Mutating a nanobody against TusA

The target is the sulfurtransferase TusA from Alphaproteobacteria: MNPVRYDLRGLKCPLPVMKTRRKLAAMTSGTLVLVDTSDPMAVIDMPHFCNEDGHELVATEKTEDGHRFLIRKR

The starting nanobody, numbered sequentially rather than by an antibody scheme, is: EVQLVESGGGLVQAGGSLRLSCVASGITDPNRAMAWYRQPPGNERDWVATINSEKTYYADSVKGRFTVSRDNAKNTLYLQMNSLEPEDTATYYCWDFRDLIWGQGTLVTVSS

A model of the two together, with the target as the first chain:
Amino acid sequence: MNPVRYDLRGLKCPLPVMKTRRKLAAMTSGTLVLVDTSDPMAVIDMPHFCNEDGHELVATEKTEDGHRFLIRKR
Amino acid sequence: EVQLVESGGGLVQAGGSLRLSCVASGITDPNRAMAWYRQPPGNERDWVATINSEKTYYADSVKGRFTVSRDNAKNTLYLQMNSLEPEDTATYYCWDFRDLIWGQGTLVTVSS
Repeated sequence: MNPVRYDLRGLKCPLPVMKTRRKLAAMTSGTLVLVDTSDPMAVIDMPHFCNEDGHELVATEKTEDGHRFLIRKR
Repeated sequence: EVQLVESGGGLVQAGGSLRLSCVASGITDPNRAMAWYRQPPGNERDWVATINSEKTYYADSVKGRFTVSRDNAKNTLYLQMNSLEPEDTATYYCWDFRDLIWGQGTLVTVSS
């Protein structure tokens, strides 16, 4: 299965982190989620969220609309 | 236009080794995050390994046996697979995280 894609463009702080936390809570450990964001704060907030909740931020890339994160649930 | 072409798959005995290659064309940043996935017969595609500009990451099932690497001069991503097991039998896919591009896959069959 491709990574689960979760499109959170258009949402502003705190919603990208809140929705990502909820999404990961429903998934099994070791699963990867690809999250798209457009809020400028997400590039700061998402790494902090991953660190706080113990998830692995595997990759970050700048996109046309914002940033994309690849997160592995622990 | 990023295009990814995998090669190096084949039939190998359990305990053996194989090295897969993924040649990328159309990339402008060789340090982009790239990954290997695999799809066992009749199953969903599973993540295997990721390489980004700083680190490599592995699924627990392959850690210590598989190594992802790349040669930026050749725009090639590698997967060294050692101590192969029948459960490693799958079509292996190269994936570019930046542009969400998949290769066509290369089949690896591990016989007991």

Every structure and effect described here is a computed prediction, and none has been confirmed by experiment.

The first mutant is T50L+N52D+Y58F, all in the binder's CDR2. T50 rests against target V58, N52 hydrogen-bonds to that residue's backbone, and Y58 grazes target R72. When these mutations are introduced, predicted binding is greatly weakened. No reliable pose emerges, and the loss cannot be assigned to any one change.

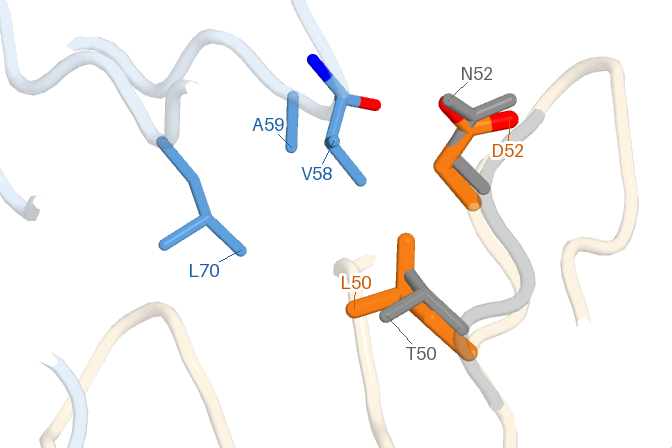
T50L and N52D near target V58, A59 and L70, with old side chains in gray, new ones in orange and target residues in blue. In every panel, a dashed line is a polar contact in that particular model; the text goes by what most predictions agree on, which may be fewer bonds.

F97V changes a CDR3 phenylalanine that lies across target L34, A59, T60, E61, R68, F69 and L70. This mutant's predicted affinity rises far above that of the start, making it the best design so far. Valine keeps only the E61 contact, while binder W95 now reaches target L70, and binder Y37 and R45 engage target N2. The ring may have been crowding the interface, so that a smaller side chain lets its neighbors settle closer.

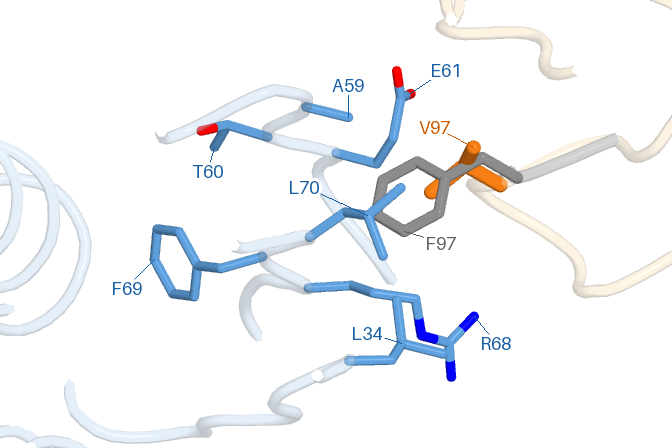
F97V among target L34, A59, T60, E61, R68, F69 and L70.

In S53G+D99S, binder S53 in CDR2 has no lasting target contact, and D99 in CDR3 only brushes target R68. The mutant is predicted to bind about as tightly as the best design so far and is not kept. G53 stays clear of the target and S99 remains marginal, which may explain why they matter little here.

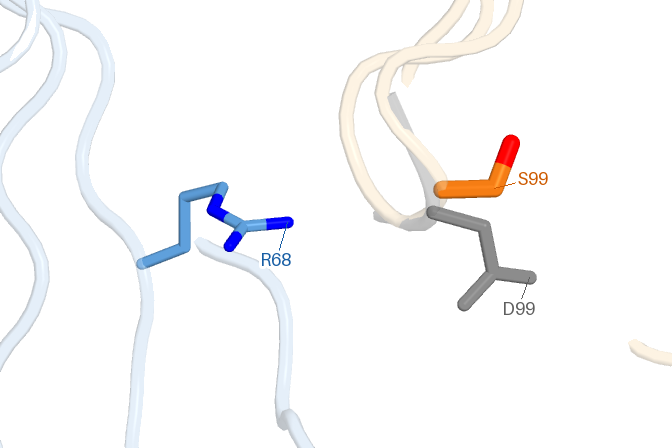
D99S beside target R68.

N52F+Y57I+R98M replaces three contacting residues. Binder N52 bonds to the target's V58 backbone, and Y57 in CDR2 covers target E56 and V58. R98 in CDR3 packs against and forms a salt bridge with target E61, while its backbone bonds to target R68. If you make these mutations, modelled binding drops sharply, leaving no convincing pose. Losing a hydrogen bond, a ring and a charge together is plausibly too much.

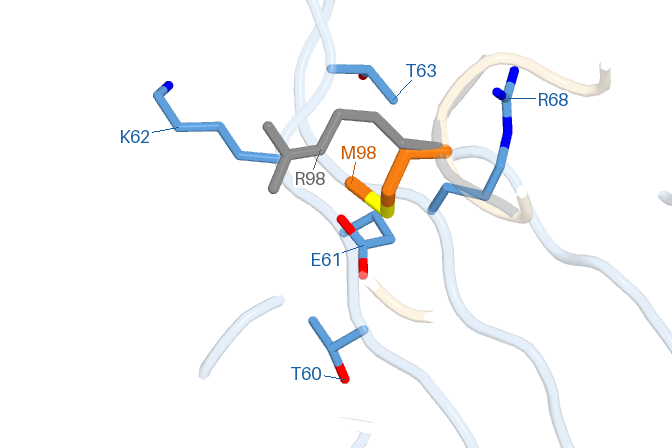
R98M laid onto the earlier pose, near target T60, E61, K62, T63 and R68.

Y57R+R98H again alters the binder's ring over target E56 and V58 and its salt bridge to target E61. If this pair is applied, binding is expected to fall steeply. The complex has no dependable pose. Histidine is short and mostly neutral, and arginine is a poor substitute for a ring, so either could be responsible.

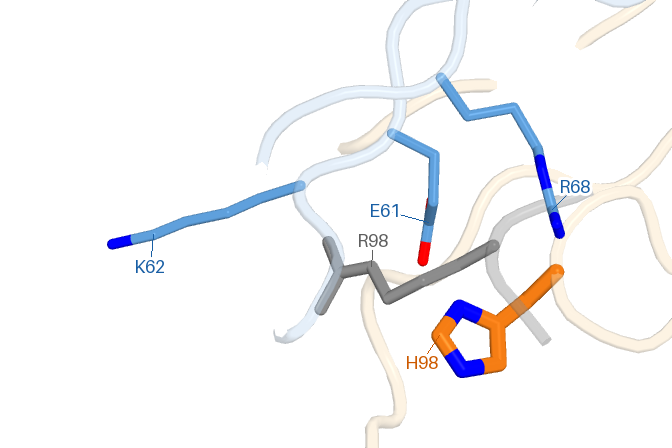
R98H near target E61, K62 and R68.

T50N alone changes the binder threonine resting on target V58. For this mutant, binding is expected to decrease relative to the best design so far, so it is set aside. N50 still touches V58 and adds a hydrogen bond to its backbone, while the framework shifts its contacts from target N2 to M1. These contacts do not explain the decline, but they show that an extra hydrogen bond need not help.

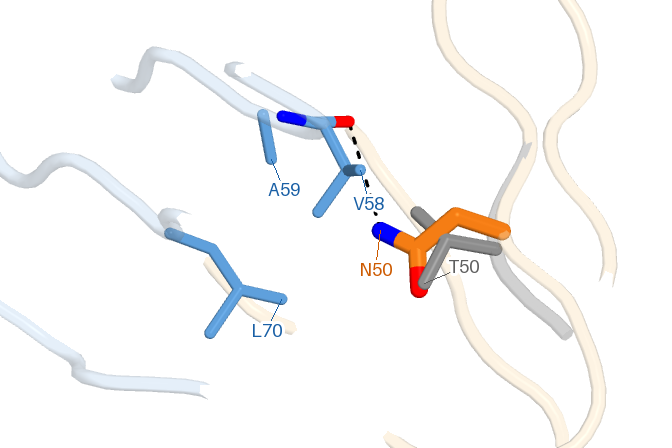
T50N near target V58, A59 and L70.

L100Y enlarges a CDR3 leucine that touches target L34 and R68. When it is introduced, predicted binding is essentially unchanged, and leucine is retained. The tyrosine keeps L34 and trades R68 for target R5, apparently an even exchange.

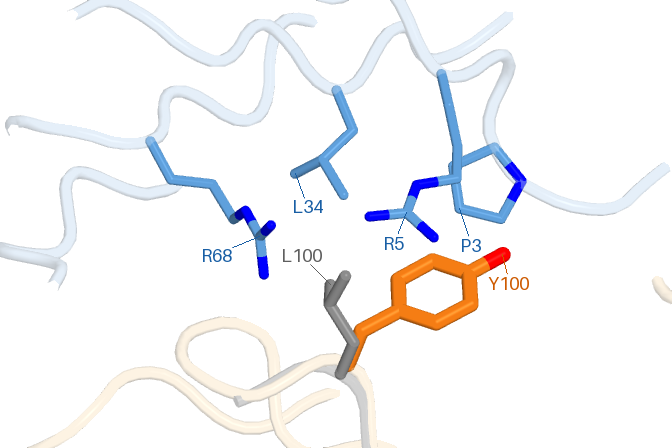
L100Y near target P3, R5, L34 and R68.

R98Y replaces only the binder arginine paired with target E61. The mutant's affinity probably sinks far below that of the best design so far, and no credible pose is found. This single mutation suggests that a flexible, positive side chain suits the acidic E61 much better than a neutral ring does, which also fits the methionine and histidine mutants.

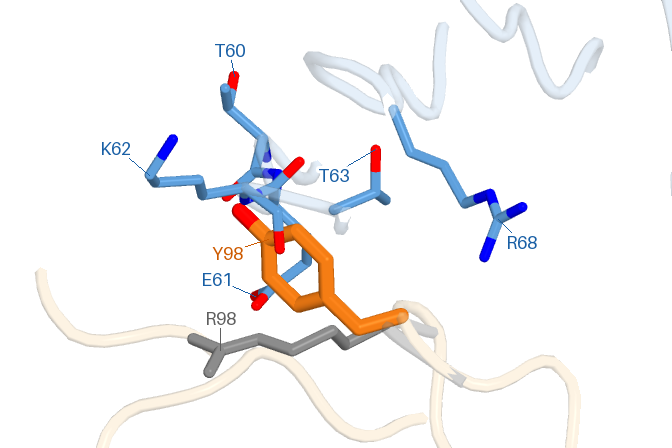
R98Y laid onto the earlier pose, near target T60, E61, K62, T63 and R68.

L100F puts another ring in place of the binder leucine on target L34 and R68. This sequence is predicted to bind more loosely than the best design so far. Phenylalanine touches target R5 and L34, just as tyrosine does, so the contacts leave the difference unexplained. Tyrosine's hydroxyl may be more comfortable beside the charged R5.

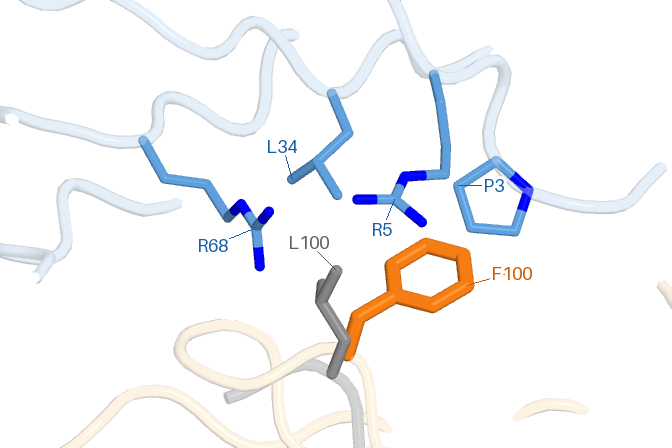
L100F near target P3, R5, L34 and R68.

N52T+L100V shortens the binder's link to the target V58 backbone and its leucine against target L34 and R68. If you make both mutations, computed binding goes down a long way. V100 keeps both contacts and adds target R5, whereas T52 loses the hydrogen bond and merely rests on target A59. The missing bond is a plausible cause, although neither mutation is tested alone.

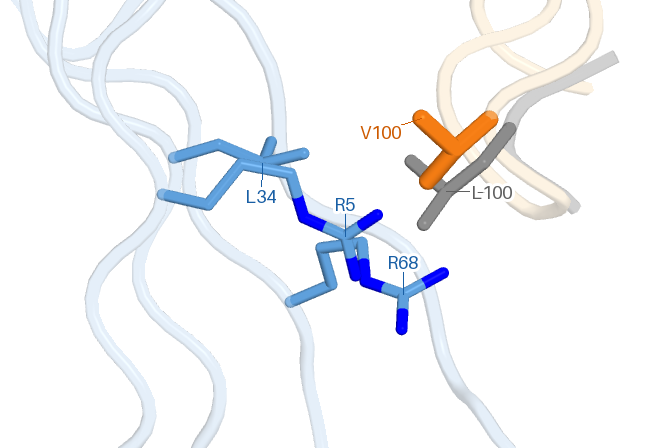
L100V near target R5, L34 and R68.

T50N+N52Q+R98K changes the binder's packing on target V58, its hydrogen bond to the V58 backbone and its salt bridge to target E61. If these are applied, predicted binding goes up, and this becomes the best design so far. N50 still touches V58, and the longer Q52 bonds to the backbone of target T60 instead. K98 keeps the E61 packing and the backbone bond to target R68, with a positive charge but no salt bridge. Since T50N alone is unfavorable, the gain presumably comes from the other mutations or from the combination.

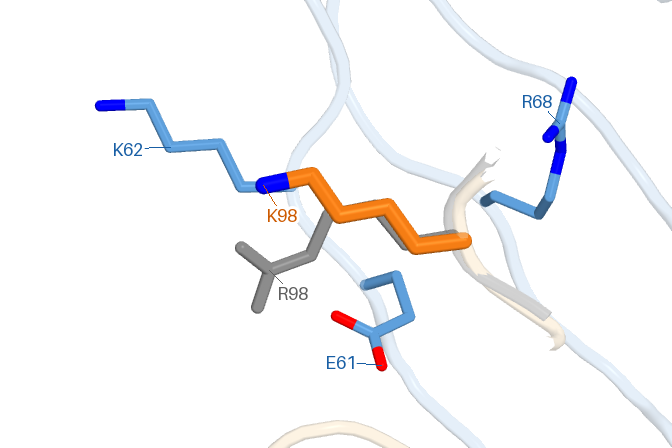
R98K near target E61, K62 and R68.

S53G now appears alone, at a binder serine with no steady target contact. Binding is expected to stay level with the best design so far, and serine stays. Glycine makes no contact either, consistent with a position outside the interface.

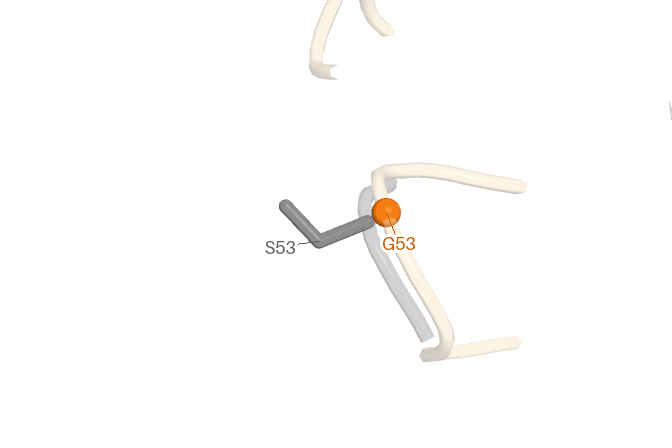
S53G, with no target residue close enough to be drawn.

In Q52D+K98R+D99S, binder Q52 bonds to the target T60 backbone, K98 lies against target E61, and D99 skims target R68. When the three are introduced, modelled binding is weakened, so they are not adopted. R98 restores the salt bridge, S99 stays peripheral, and D52 keeps the T60 bond but brings a negative charge close to E61. That repulsion may outweigh the recovered bridge.

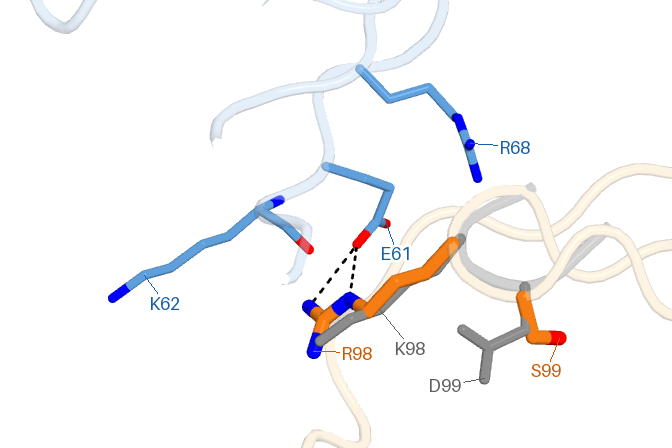
K98R and D99S near target E61, K62 and R68.

N50E+Y58F alters binder N50, which sits on target V58, and binder Y58, which barely reaches target R72. This mutant's affinity probably falls far below that of the best design so far, with no trustworthy pose. A charge against the nonpolar valine could be costly, but Y58F is also in the first mutant and cannot be cleared.

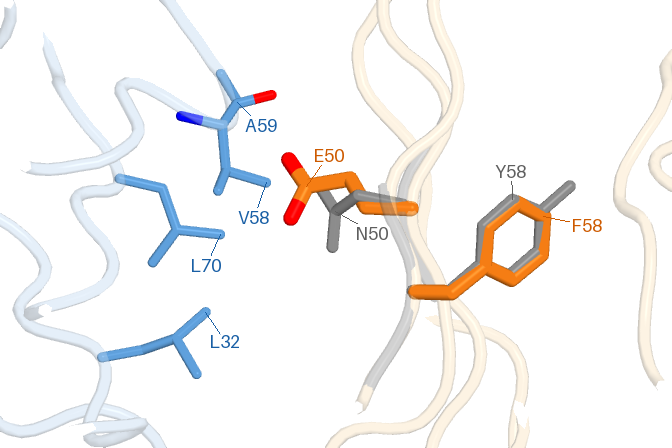
N50E and Y58F laid onto the earlier pose, near target L32, V58, A59 and L70.

R32L+Y58D changes two binder residues at the rim: R32 in CDR1 grazes target E61, and Y58 grazes target R72. The sequence is predicted to bind much more loosely. Both new side chains remain marginal, but binder A33 loses its packing on E61 and binder V97 loses target A59. Removing a positive charge and adding a negative one may be unfavorable near this acidic stretch of the target.

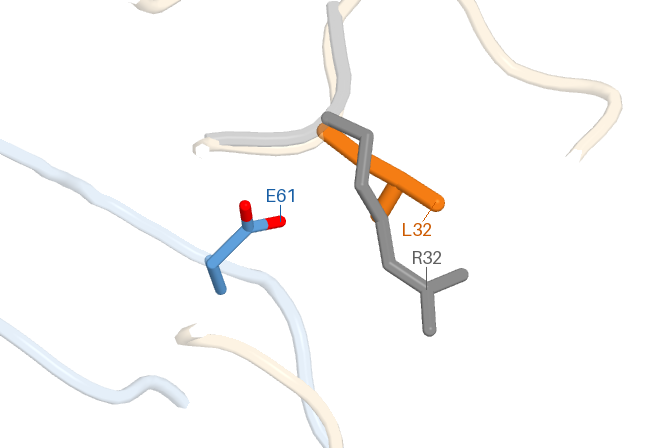
R32L beside target E61.

In Y57F+K98P, binder Y57 covers target E56 and V58 and hydrogen-bonds to the target's L57 backbone. Binder K98 touches target E61 and bonds through its backbone to target R68. If you make these mutations, predicted binding falls heavily and no secure pose remains. Proline has neither a charge nor a backbone NH and restricts the loop, making it the likelier cause.

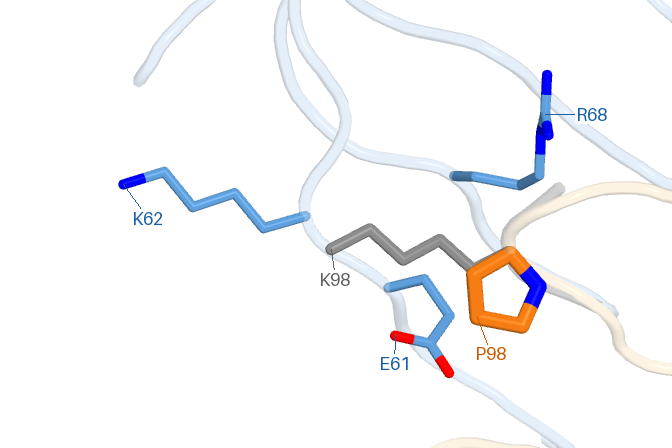
K98P laid onto the earlier pose, near target E61, K62 and R68.

Y57F+D99S removes the same binder hydroxyl over target E56 and V58, along with the aspartate that brushes target R68. If this pair is applied, binding is expected to go up, giving a new best design so far. F57 keeps its packing without the bond to target L57. S99 remains marginal, while binder V97 gains packing and a backbone hydrogen bond with R68. The credit cannot be divided, but the tolerance of F57 here points again to proline in the previous mutant.

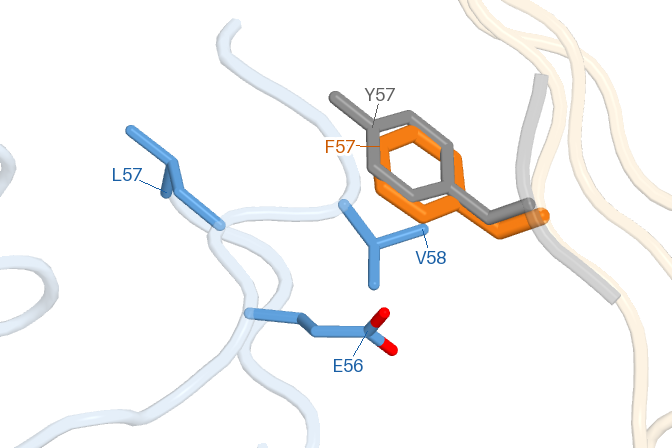
Y57F beside target E56, L57 and V58.

The best design overall carries T50N+N52Q+Y57F+F97V+R98K+D99S and is predicted to bind far better than the start, with a confidently modelled interface: EVQLVESGGGLVQAGGSLRLSCVASGITDPNRAMAWYRQPPGNERDWVANIQSEKTFYADSVKGRFTVSRDNAKNTLYLQMNSLEPEDTATYYCWDVKSLIWGQGTLVTVSS

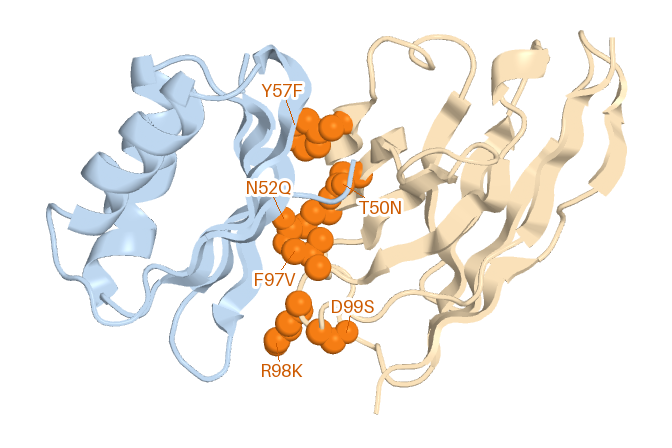
The final complex, with the target in pale blue, the binder in pale orange and side chains that differ from the start as orange spheres.

The predictions favor a binder that follows the target's strand from E56 to K62 and reaches across to R68. In CDR3, they favor a small nonpolar valine over phenylalanine at 97, and a lysine or arginine at 98 beside target E61. Leucine or tyrosine serves at 100. In CDR2, they favor an aromatic ring at 57 and a neutral amide at 52 that can bond to the target's backbone, with N50 helpful, if at all, only in combination. Position 53 tolerates glycine.

The unmutated framework supplies the rest of the modelled interface. Binder Y37, R45 and D46 hold the target's N-terminus, W95 covers target P3 and L34, W47 lies on target L32 and R72, and D60 forms a salt bridge with R72.

The predictions disfavor losing the positive charge at 98, placing an acid near target E61 and putting phenylalanine at 100. They also advise caution at binder R32 and Y58, since every mutant that changes them fares much worse despite their slight contacts.